The target is a PPC domain-containing protein: MRLITVNRGDEVLDIIQAAVTTTGTVAGVITLIGAVEHATISVMREDDAHTDLIRSYDQPFELTGTGEVVDGRVHVHVTLAGEDVVVAGHLHRAVVGDFFVRAYLTPLTE

The starting design is an 88-residue minibinder: NNGMSSGEKIAEMERIRDQMAEVINAYEQYQGEGSEEEQELFNRLLRLYARFARLAEEIIEAGDATPEQRERLKELQAAMEALNKRLQ

Backbone model:
Amino acid sequence: MRLITVNRGDEVLDIIQAAVTTTGTVAGVITLIGAVEHATISVMREDDAHTDLIRSYDQPFELTGTGEVVDGRVHVHVTLAGEDVVVAGHLHRAVVGDFFVRAYLTPLTE
Amino acid sequence: NNGMSSGEKIAEMERIRDQMAEVINAYEQYQGEGSEEEQELFNRLLRLYARFARLAEEIIEAGDATPEQRERLKELQAAMEALNKRLQ
């Protein structure tokens, strides 16, 4: 298991993907905890699971999430808790502001 | 980004490749220890690689690289793959 720390100014998925690539991880499990700003997520349309609704937010959030590595590619689902809103979805982008995000990468060996 | 040509991005990628090699040399001395030094060096490798990868994507998306610049990009990507194998 590897600890990945995402610091101020960094984008969460860019850093996690860099870790997956540099370690040669092709399959794995990811758990995340931290705080972010400038987040973009998607949810499915209620009448079409193949269509994404993209939503972006410019505010601080508490972040929790889980993800996986499939064929060396990272994807993550998150819950973002803000002052008056809780949103959840497929993560497309999140930037660390005043705090950090810690991601724990567990490779799967098969 | 808006402020850099493809040639300037390639020059930055060359600097990142050299910095990556230096950080890998230091990282290998701590690898497996679980120390703060190991974690700091690993995080530096990730930031360097993420910037390298983003610059490469920007050059490709801009679509204005000369044949000479495209050849140089391929050489840099191959060199970075070789460096990544040392981490594995």
């Amino acid at each position: 298991m590897r600890l990945i720390t995402v610091n101020r100014g960094d984008e969460v998925l860019d850093i996690i993907q860099a870790a997956v690539t540099t370690t040669g991880t092709v399959a794995g499990v990811i758990t995340l905890i931290g705080a972010v700003e400038h987040a973009t997520i998607s949810v499915m349309r209620e009448d079409d699971a193949h269509t994404d609704l993209i939503r972006s937010y410019d505010q601080p959030f508490e972040l929790t999430g889980t993800g996986e590595v499939v064929d060396g590619r990272v994807h993550v689902h998150v819950t973002l808790a803000g002052e008056d809103v809780v949103v959840a979805g497929h993560l497309h982008r999140a930037v660390v502001g005043d705090f950090f995000v810690r991601a724990y990468l567990t490779p799967l060996t098969e | 980004n808006n402020g850099m040509s493809s040639g300037e991005k390639i020059a930055e990628m060359e600097r990142i490749r050299d910095q990556m090699a230096e950080v890998i040399n230091a990282y290998e001395q701590y690898q497996g220890e679980g120390s703060e030094e190991e974690q700091e060096l690993f995080n530096r490798l990730l930031r360097l690689y993420a910037r390298f990868a983003r610059l490469a994507e920007e050059i490709i998306e801009a679509g204005d690289a000369t044949p000479e610049q495209r050849e140089r990009l391929k050489e840099l990507q191959a060199a970075m793959e070789a460096l990544n194998k040392r981490l594995q």

The target site combines a helix face (Asp14, Ile15, Ala18, Ala19, Thr21 to Thr23), a strand (Arg2 to Thr5) and loop residues Asp10 and Gly24. The binder meets it mainly through helix 2, helped by the end of helix 3. All structures and outcomes here are computed rather than measured, so real binding may differ.

Each trial alters the working design, the best so far. Residues are the binder's unless marked as the target's.

## Trial 1

Q: What verdict would you give Met20Pro, Phe42Tyr and Ala50Phe?

A: Very unfavourable; predicted binding falls sharply, and no reliable complex emerges. Proline may disrupt helix 1, or phenylalanine may crowd target Asp14, where Ala50 sits, but the swaps cannot be judged separately.

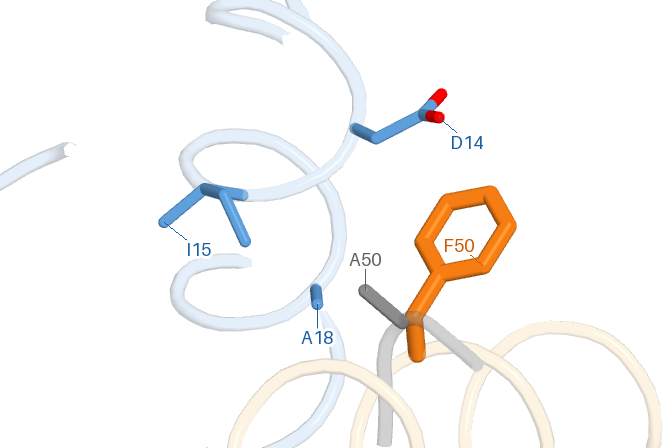
Ala50Phe beside target Asp14, Ile15 and Ala18, with the old side chain gray, the new orange and the target's residues blue. The close-ups each come from a single predicted structure, whose polar contacts are dashed; the discussion ignores those that don't recur across predictions.

## Trial 2

Q: Is complex formation favoured or disfavoured by Tyr27Glu?

A: Neither, by prediction. Tyr27 in helix 1 only grazes target Arg2, and glutamate makes no lasting contact despite its complementary charge. Gln88 also loses its hydrogen bond to target Thr22. Tyrosine stays.

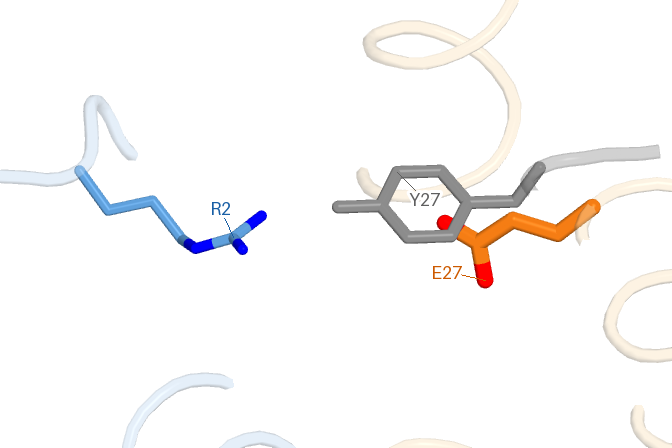
Tyr27Glu with target Arg2.

## Trial 3

Q: Is Gln39Val likely to harm binding?

A: Yes, likely harmful. Gln39 in helix 2 brushes target Leu3, while valine has no steady contact. A short, branched side chain may lack the reach and suit the helix less well.

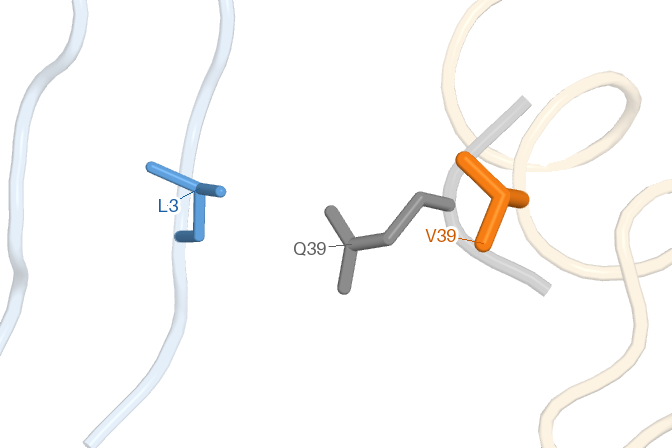
Gln39Val with target Leu3.

## Trial 4

Q: What's the likely effect of Met20Phe, Gln39Asn and Tyr49Trp?

A: Likely no real change, so none is kept. Tryptophan covers target Ala18, Thr21 and Thr22 as tyrosine does, while positions 20 and 39 lose faint contacts. New hydrogen bonds from Asn43 and Asn84 to the target backbone may offset packing lost by Leu87 and Gln88.

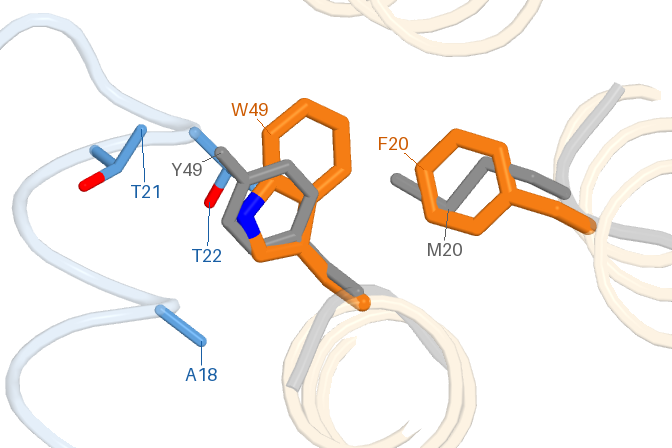
Tyr49Trp and Met20Phe with target Ala18, Thr21 and Thr22.

## Trial 5

Q: What verdict would you give Leu46Val, Ala50Lys and Gln88Leu?

A: Very unfavourable; expected binding drops steeply. Beforehand, all three positions rest against the target helix; afterwards, the binder cannot be placed with confidence. Lysine might pair with target Asp14 but could be too bulky here, although no swap is isolated.

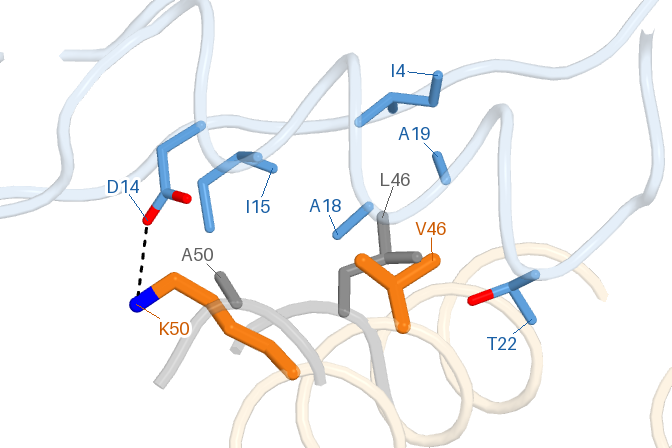
Leu46Val and Ala50Lys with target Asp14, Ile15, Ala18 and Ala19.

## Trial 6

Q: Is complex formation favoured or disfavoured by Gln31Asp?

A: Neither; modelled formation is unaffected. Neither side chain steadily contacts the target from this loop, so the added charge probably has nothing to engage. Glutamine stays.

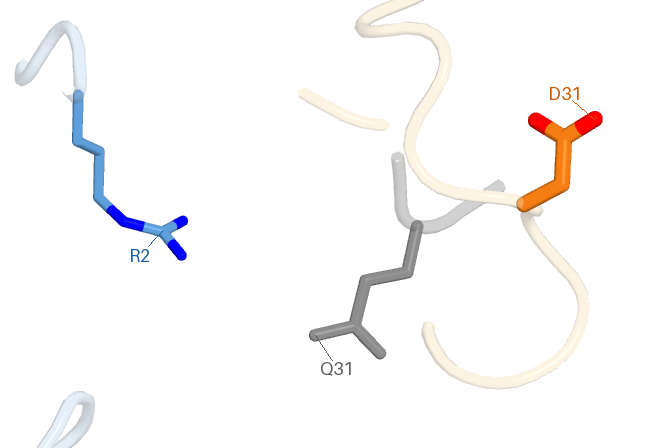
Gln31Asp with target Arg2.

## Trial 7

Q: Are Leu46Phe, Arg47Lys and Gln88Thr likely to harm binding?

A: Yes, likely harmful. Phenylalanine keeps target Ala19 but trades target Ile15 and Ala18 for Arg2, Ile4 and Thr23, suggesting that the ring fits leucine's space poorly. Lysine preserves the salt bridge to target Asp10. Positions 87 and 88 lose their hold on target Thr22, which may also contribute.

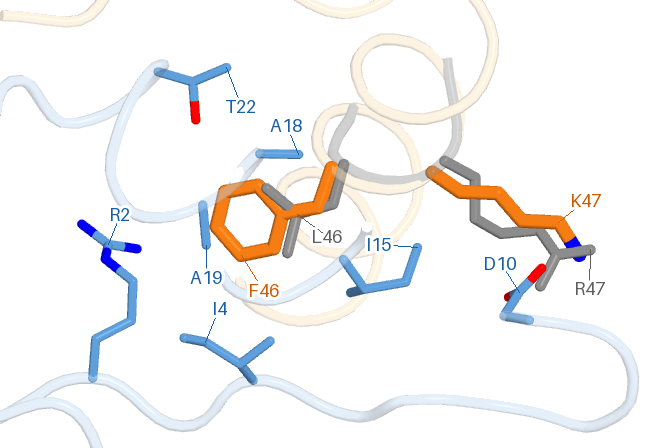
Leu46Phe and Arg47Lys with target Arg2, Ile4, Asp10, Ile15 and Ala19.

## Trial 8

Q: What's the likely effect of Gln88Leu alone?

A: Likely no real change. Leucine still touches target Thr23 but gives up target Gly24 and the hydrogen bond to target Thr22, so that terminal bond seems dispensable. The starting sequence remains the working design.

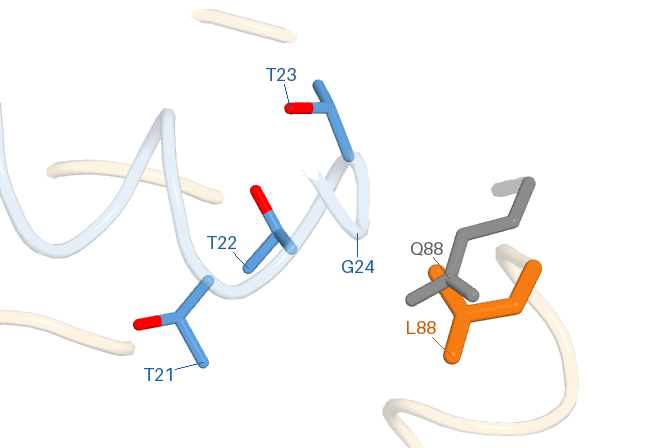
Gln88Leu with target Thr21 to Gly24.

## Trial 9

Q: What verdict would you give Asn43Gln?

A: Favourable; predicted binding goes up. Asn43 in helix 2 only skims target Thr5 and Asn7. Glutamine, one methylene longer, lies against target Thr5 and hydrogen-bonds to its backbone, probably thanks to the extra reach. Gln39 also gains a bond to the backbone of target Leu3, while Gln88 loses its bond to target Thr22. Gln43 joins the working design.

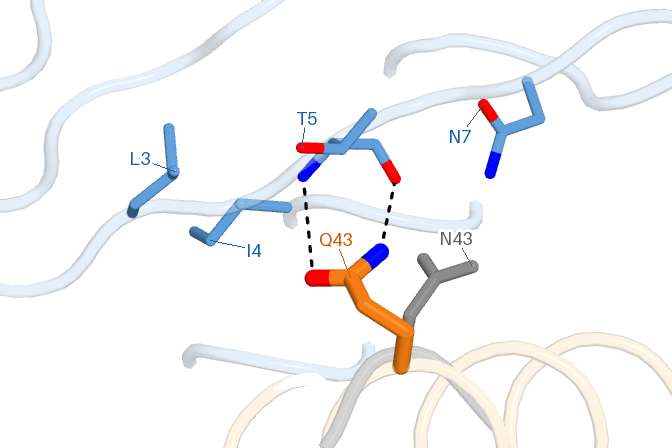
Asn43Gln with target Leu3, Ile4, Thr5 and Asn7.

## Trial 10

Q: Is complex formation favoured or disfavoured by Leu46Val, Asn84Val and Leu87Val?

A: Favoured, by prediction. Val46 retains leucine's contacts with target Ile15, Ala18 and Ala19. In helix 3, position 84 stays against target Thr22 while 87 eases away. New packing joins Phe42 to target Ala19, Leu45 to target Thr22 and Ala50 to target Ile15. Compact side chains may let the helices settle closer, though no single swap can take the credit. All three join the working design.

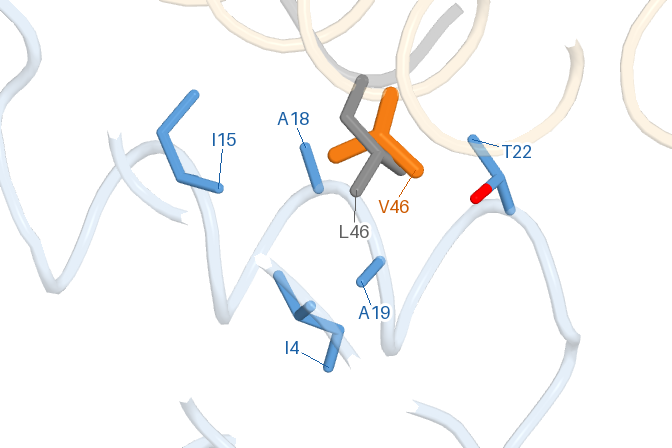
Leu46Val with target Ile15, Ala18 and Ala19.

## Trial 11

Q: Is Phe42Met likely to harm binding?

A: Yes, likely harmful. The ring lies against target Arg2, Ala19 and Thr23, whereas methionine merely grazes target Arg2 and Thr22. Gln39 and Gln43 both lose their bonds to the target strand, suggesting that the rigid ring helps position helix 2.

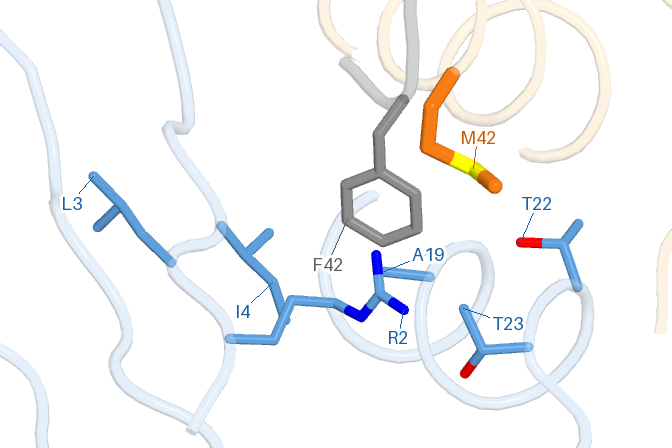
Phe42Met with target Arg2, Ala19, Thr22 and Thr23.

## Trial 12

Q: What's the likely effect of Gln43Tyr, Arg54His and Val87Leu?

A: Likely a large loss in binding. Tyrosine leaves target Ile4 and Thr5 for target Asn7 and Asp10, and Gln39 loses its strand bond too. Histidine replaces the salt bridge to target Asp14 with a faint touch, while position 87 stays marginal. Losing several polar anchors together probably explains the drop.

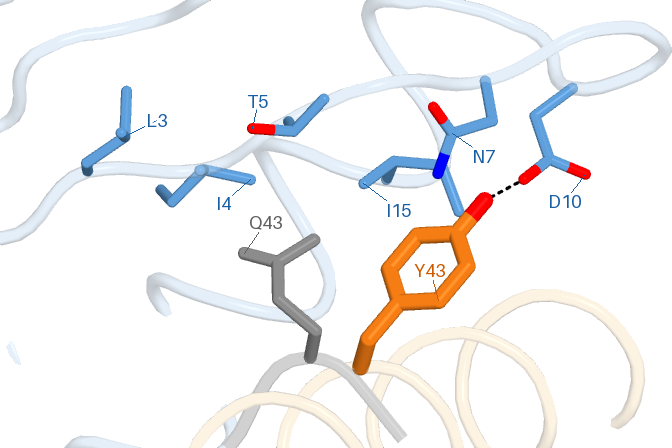
Gln43Tyr with target Ile4, Thr5, Asn7 and Asp10.

## Trial 13

Q: What verdict would you give Gln39Glu, Phe42Trp and Val84Asn?

A: Very unfavourable; computed binding goes far down. Tryptophan keeps phenylalanine's partners, but positions 39 and 43 lose their strand bonds, and positions 45 and 84 loosen from target Thr22. Glutamate lacks glutamine's hydrogen-bond donor, which is one possible cause among these changes.

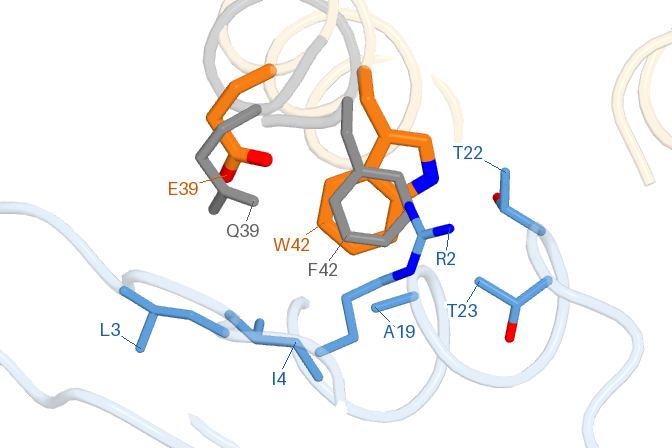
Phe42Trp and Gln39Glu with target Arg2, Leu3, Ala19 and Thr23.

## Trial 14

Q: Is complex formation favoured or disfavoured by Gln43Ser, Ala50Ser and Gln88Leu?

A: Disfavoured, as modelled. Ser43 loses the target strand, probably being too short, and Ser50 only brushes target Asp14 and Ile15, where alanine sits snugly. Gln88, now bonded to the backbone of target Thr21, gives way to a leucine against target Thr23.

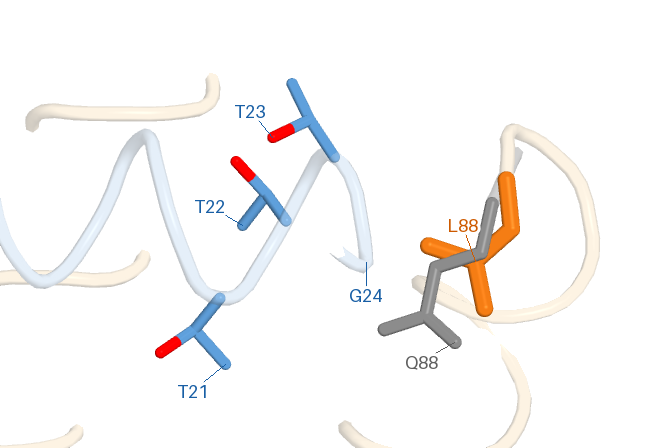
Gln88Leu with target Thr21, Thr23 and Gly24.

## Trial 15

Q: Are Gln43Asn, Val46Leu and Val84Asn likely to harm binding?

A: Yes, likely very harmful. Asn43 loses the bond to target Thr5. Leu46 and Asn84 keep the valines' partners, yet the packing that Phe42, Leu45 and Ala50 gain in trial 10 disappears, consistent with a looser fit.

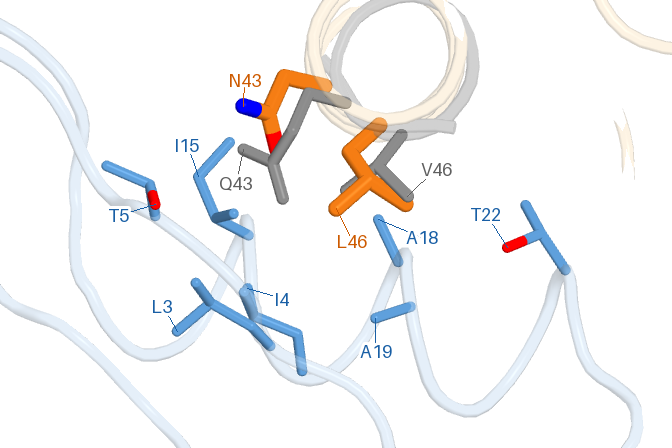
Val46Leu and Gln43Asn with target Thr5, Ile15, Ala18 and Ala19.

## Trial 16

Q: What's the likely effect of Phe42Trp, Val46Leu and Val84Asn?

A: Likely a large loss in binding. Each new side chain touches the same target residues as the old one, so the contacts do not explain it. Trial 13 shares Trp42 and Asn84, casting suspicion on both without separating them.

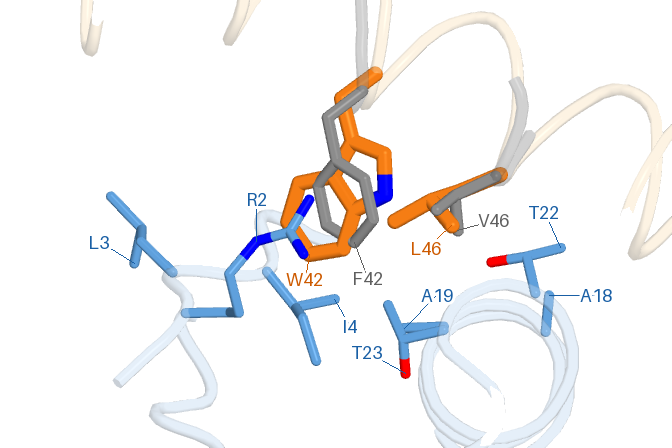
Phe42Trp and Val46Leu with target Arg2, Ala18, Ala19 and Thr23.

## Trial 17

Q: What verdict would you give Arg54Ser, Gln69Asp and Val84Met?

A: Unfavourable; predicted binding goes down. Serine abandons the salt bridge to target Asp14, while position 69 in helix 3 stays off the interface. Methionine extends to target Thr21, Phe42 replaces Tyr49 against target Thr22, and Ala50 loses target Ile15. The missing bridge or the added bulk could be responsible.

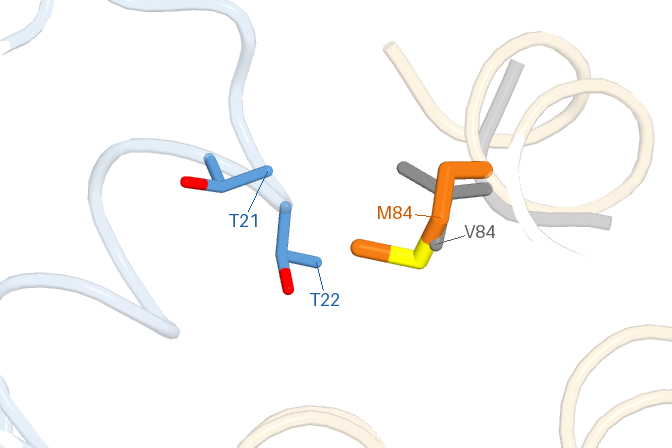
Val84Met with target Thr21 and Thr22.

## Trial 18

Q: Is complex formation favoured or disfavoured by Arg54Asn?

A: Neither, by prediction. The salt bridge to target Asp14 becomes a hydrogen bond, which appears sufficient even though Ala50 slips from target Ile15. Arginine stays.

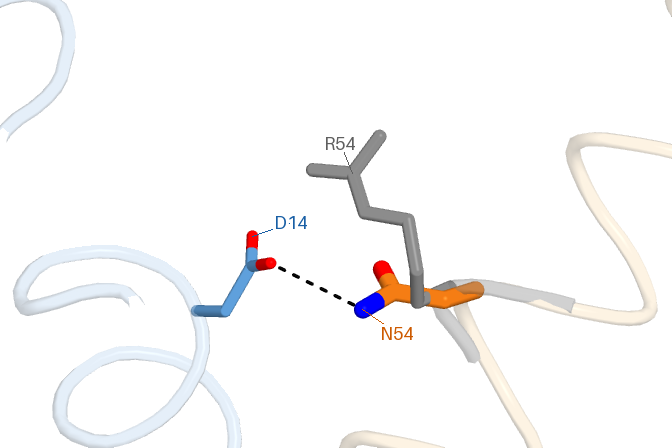
Arg54Asn with target Asp14.

## Trial 19

Q: Is Arg47Gln likely to harm binding?

A: No, likely neutral. Glutamine exchanges the salt bridge to target Asp10 for glancing contacts with target Asn7, Asp10 and Ile15, and Phe42 loses target Ala19. The bridge may add little because water competes for both charges. The swap is not kept.

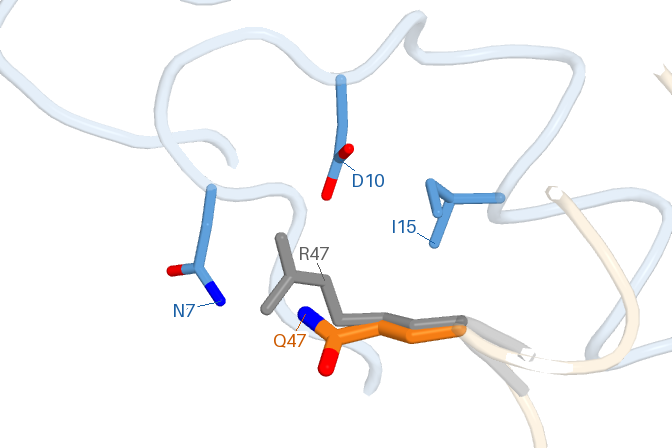
Arg47Gln with target Asn7, Asp10 and Ile15.

## What the target wants

The best design carries Asn43Gln, Leu46Val, Asn84Val and Leu87Val: NNGMSSGEKIAEMERIRDQMAEVINAYEQYQGEGSEEEQELFQRLVRLYARFARLAEEIIEAGDATPEQRERLKELQAAMEALVKRVQ

It is predicted to bind far better than the start, with a confidently modelled interface.

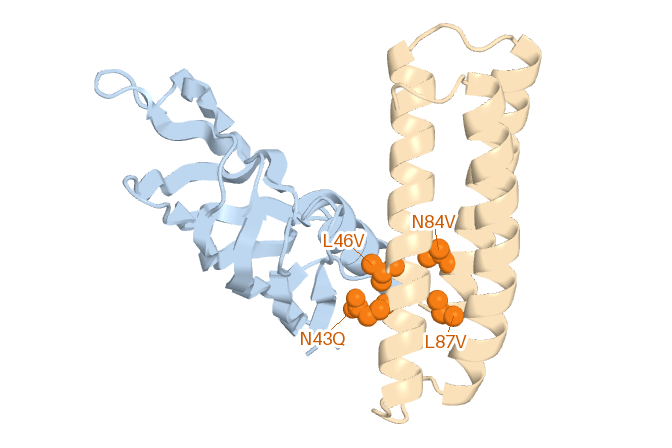
The final complex, with the target pale blue, the binder pale orange and side chains that differ from the start as orange spheres.

The predictions favour a binder whose helix 2 grips both the target's strand and its helix. Long, neutral amides at 39 and 43 reach the backbone of target Leu3 and Thr5, and phenylalanine at 42 spans strand and helix. Valines at 46, 84 and 87 are favoured as a set, alongside a small Ala50 and an aromatic ring at 49. Position 54 seems to need a polar partner for target Asp14, with arginine or asparagine serving. Positions 27, 31, 47 and 88 each tolerate the single swap tried.

The predictions argue against valine at 39 and methionine at 42. Less certainly, since the evidence comes from combined swaps, they discourage tryptophan at 42, serine or tyrosine at 43, bulky residues at 46 or 50, and proline in helix 1.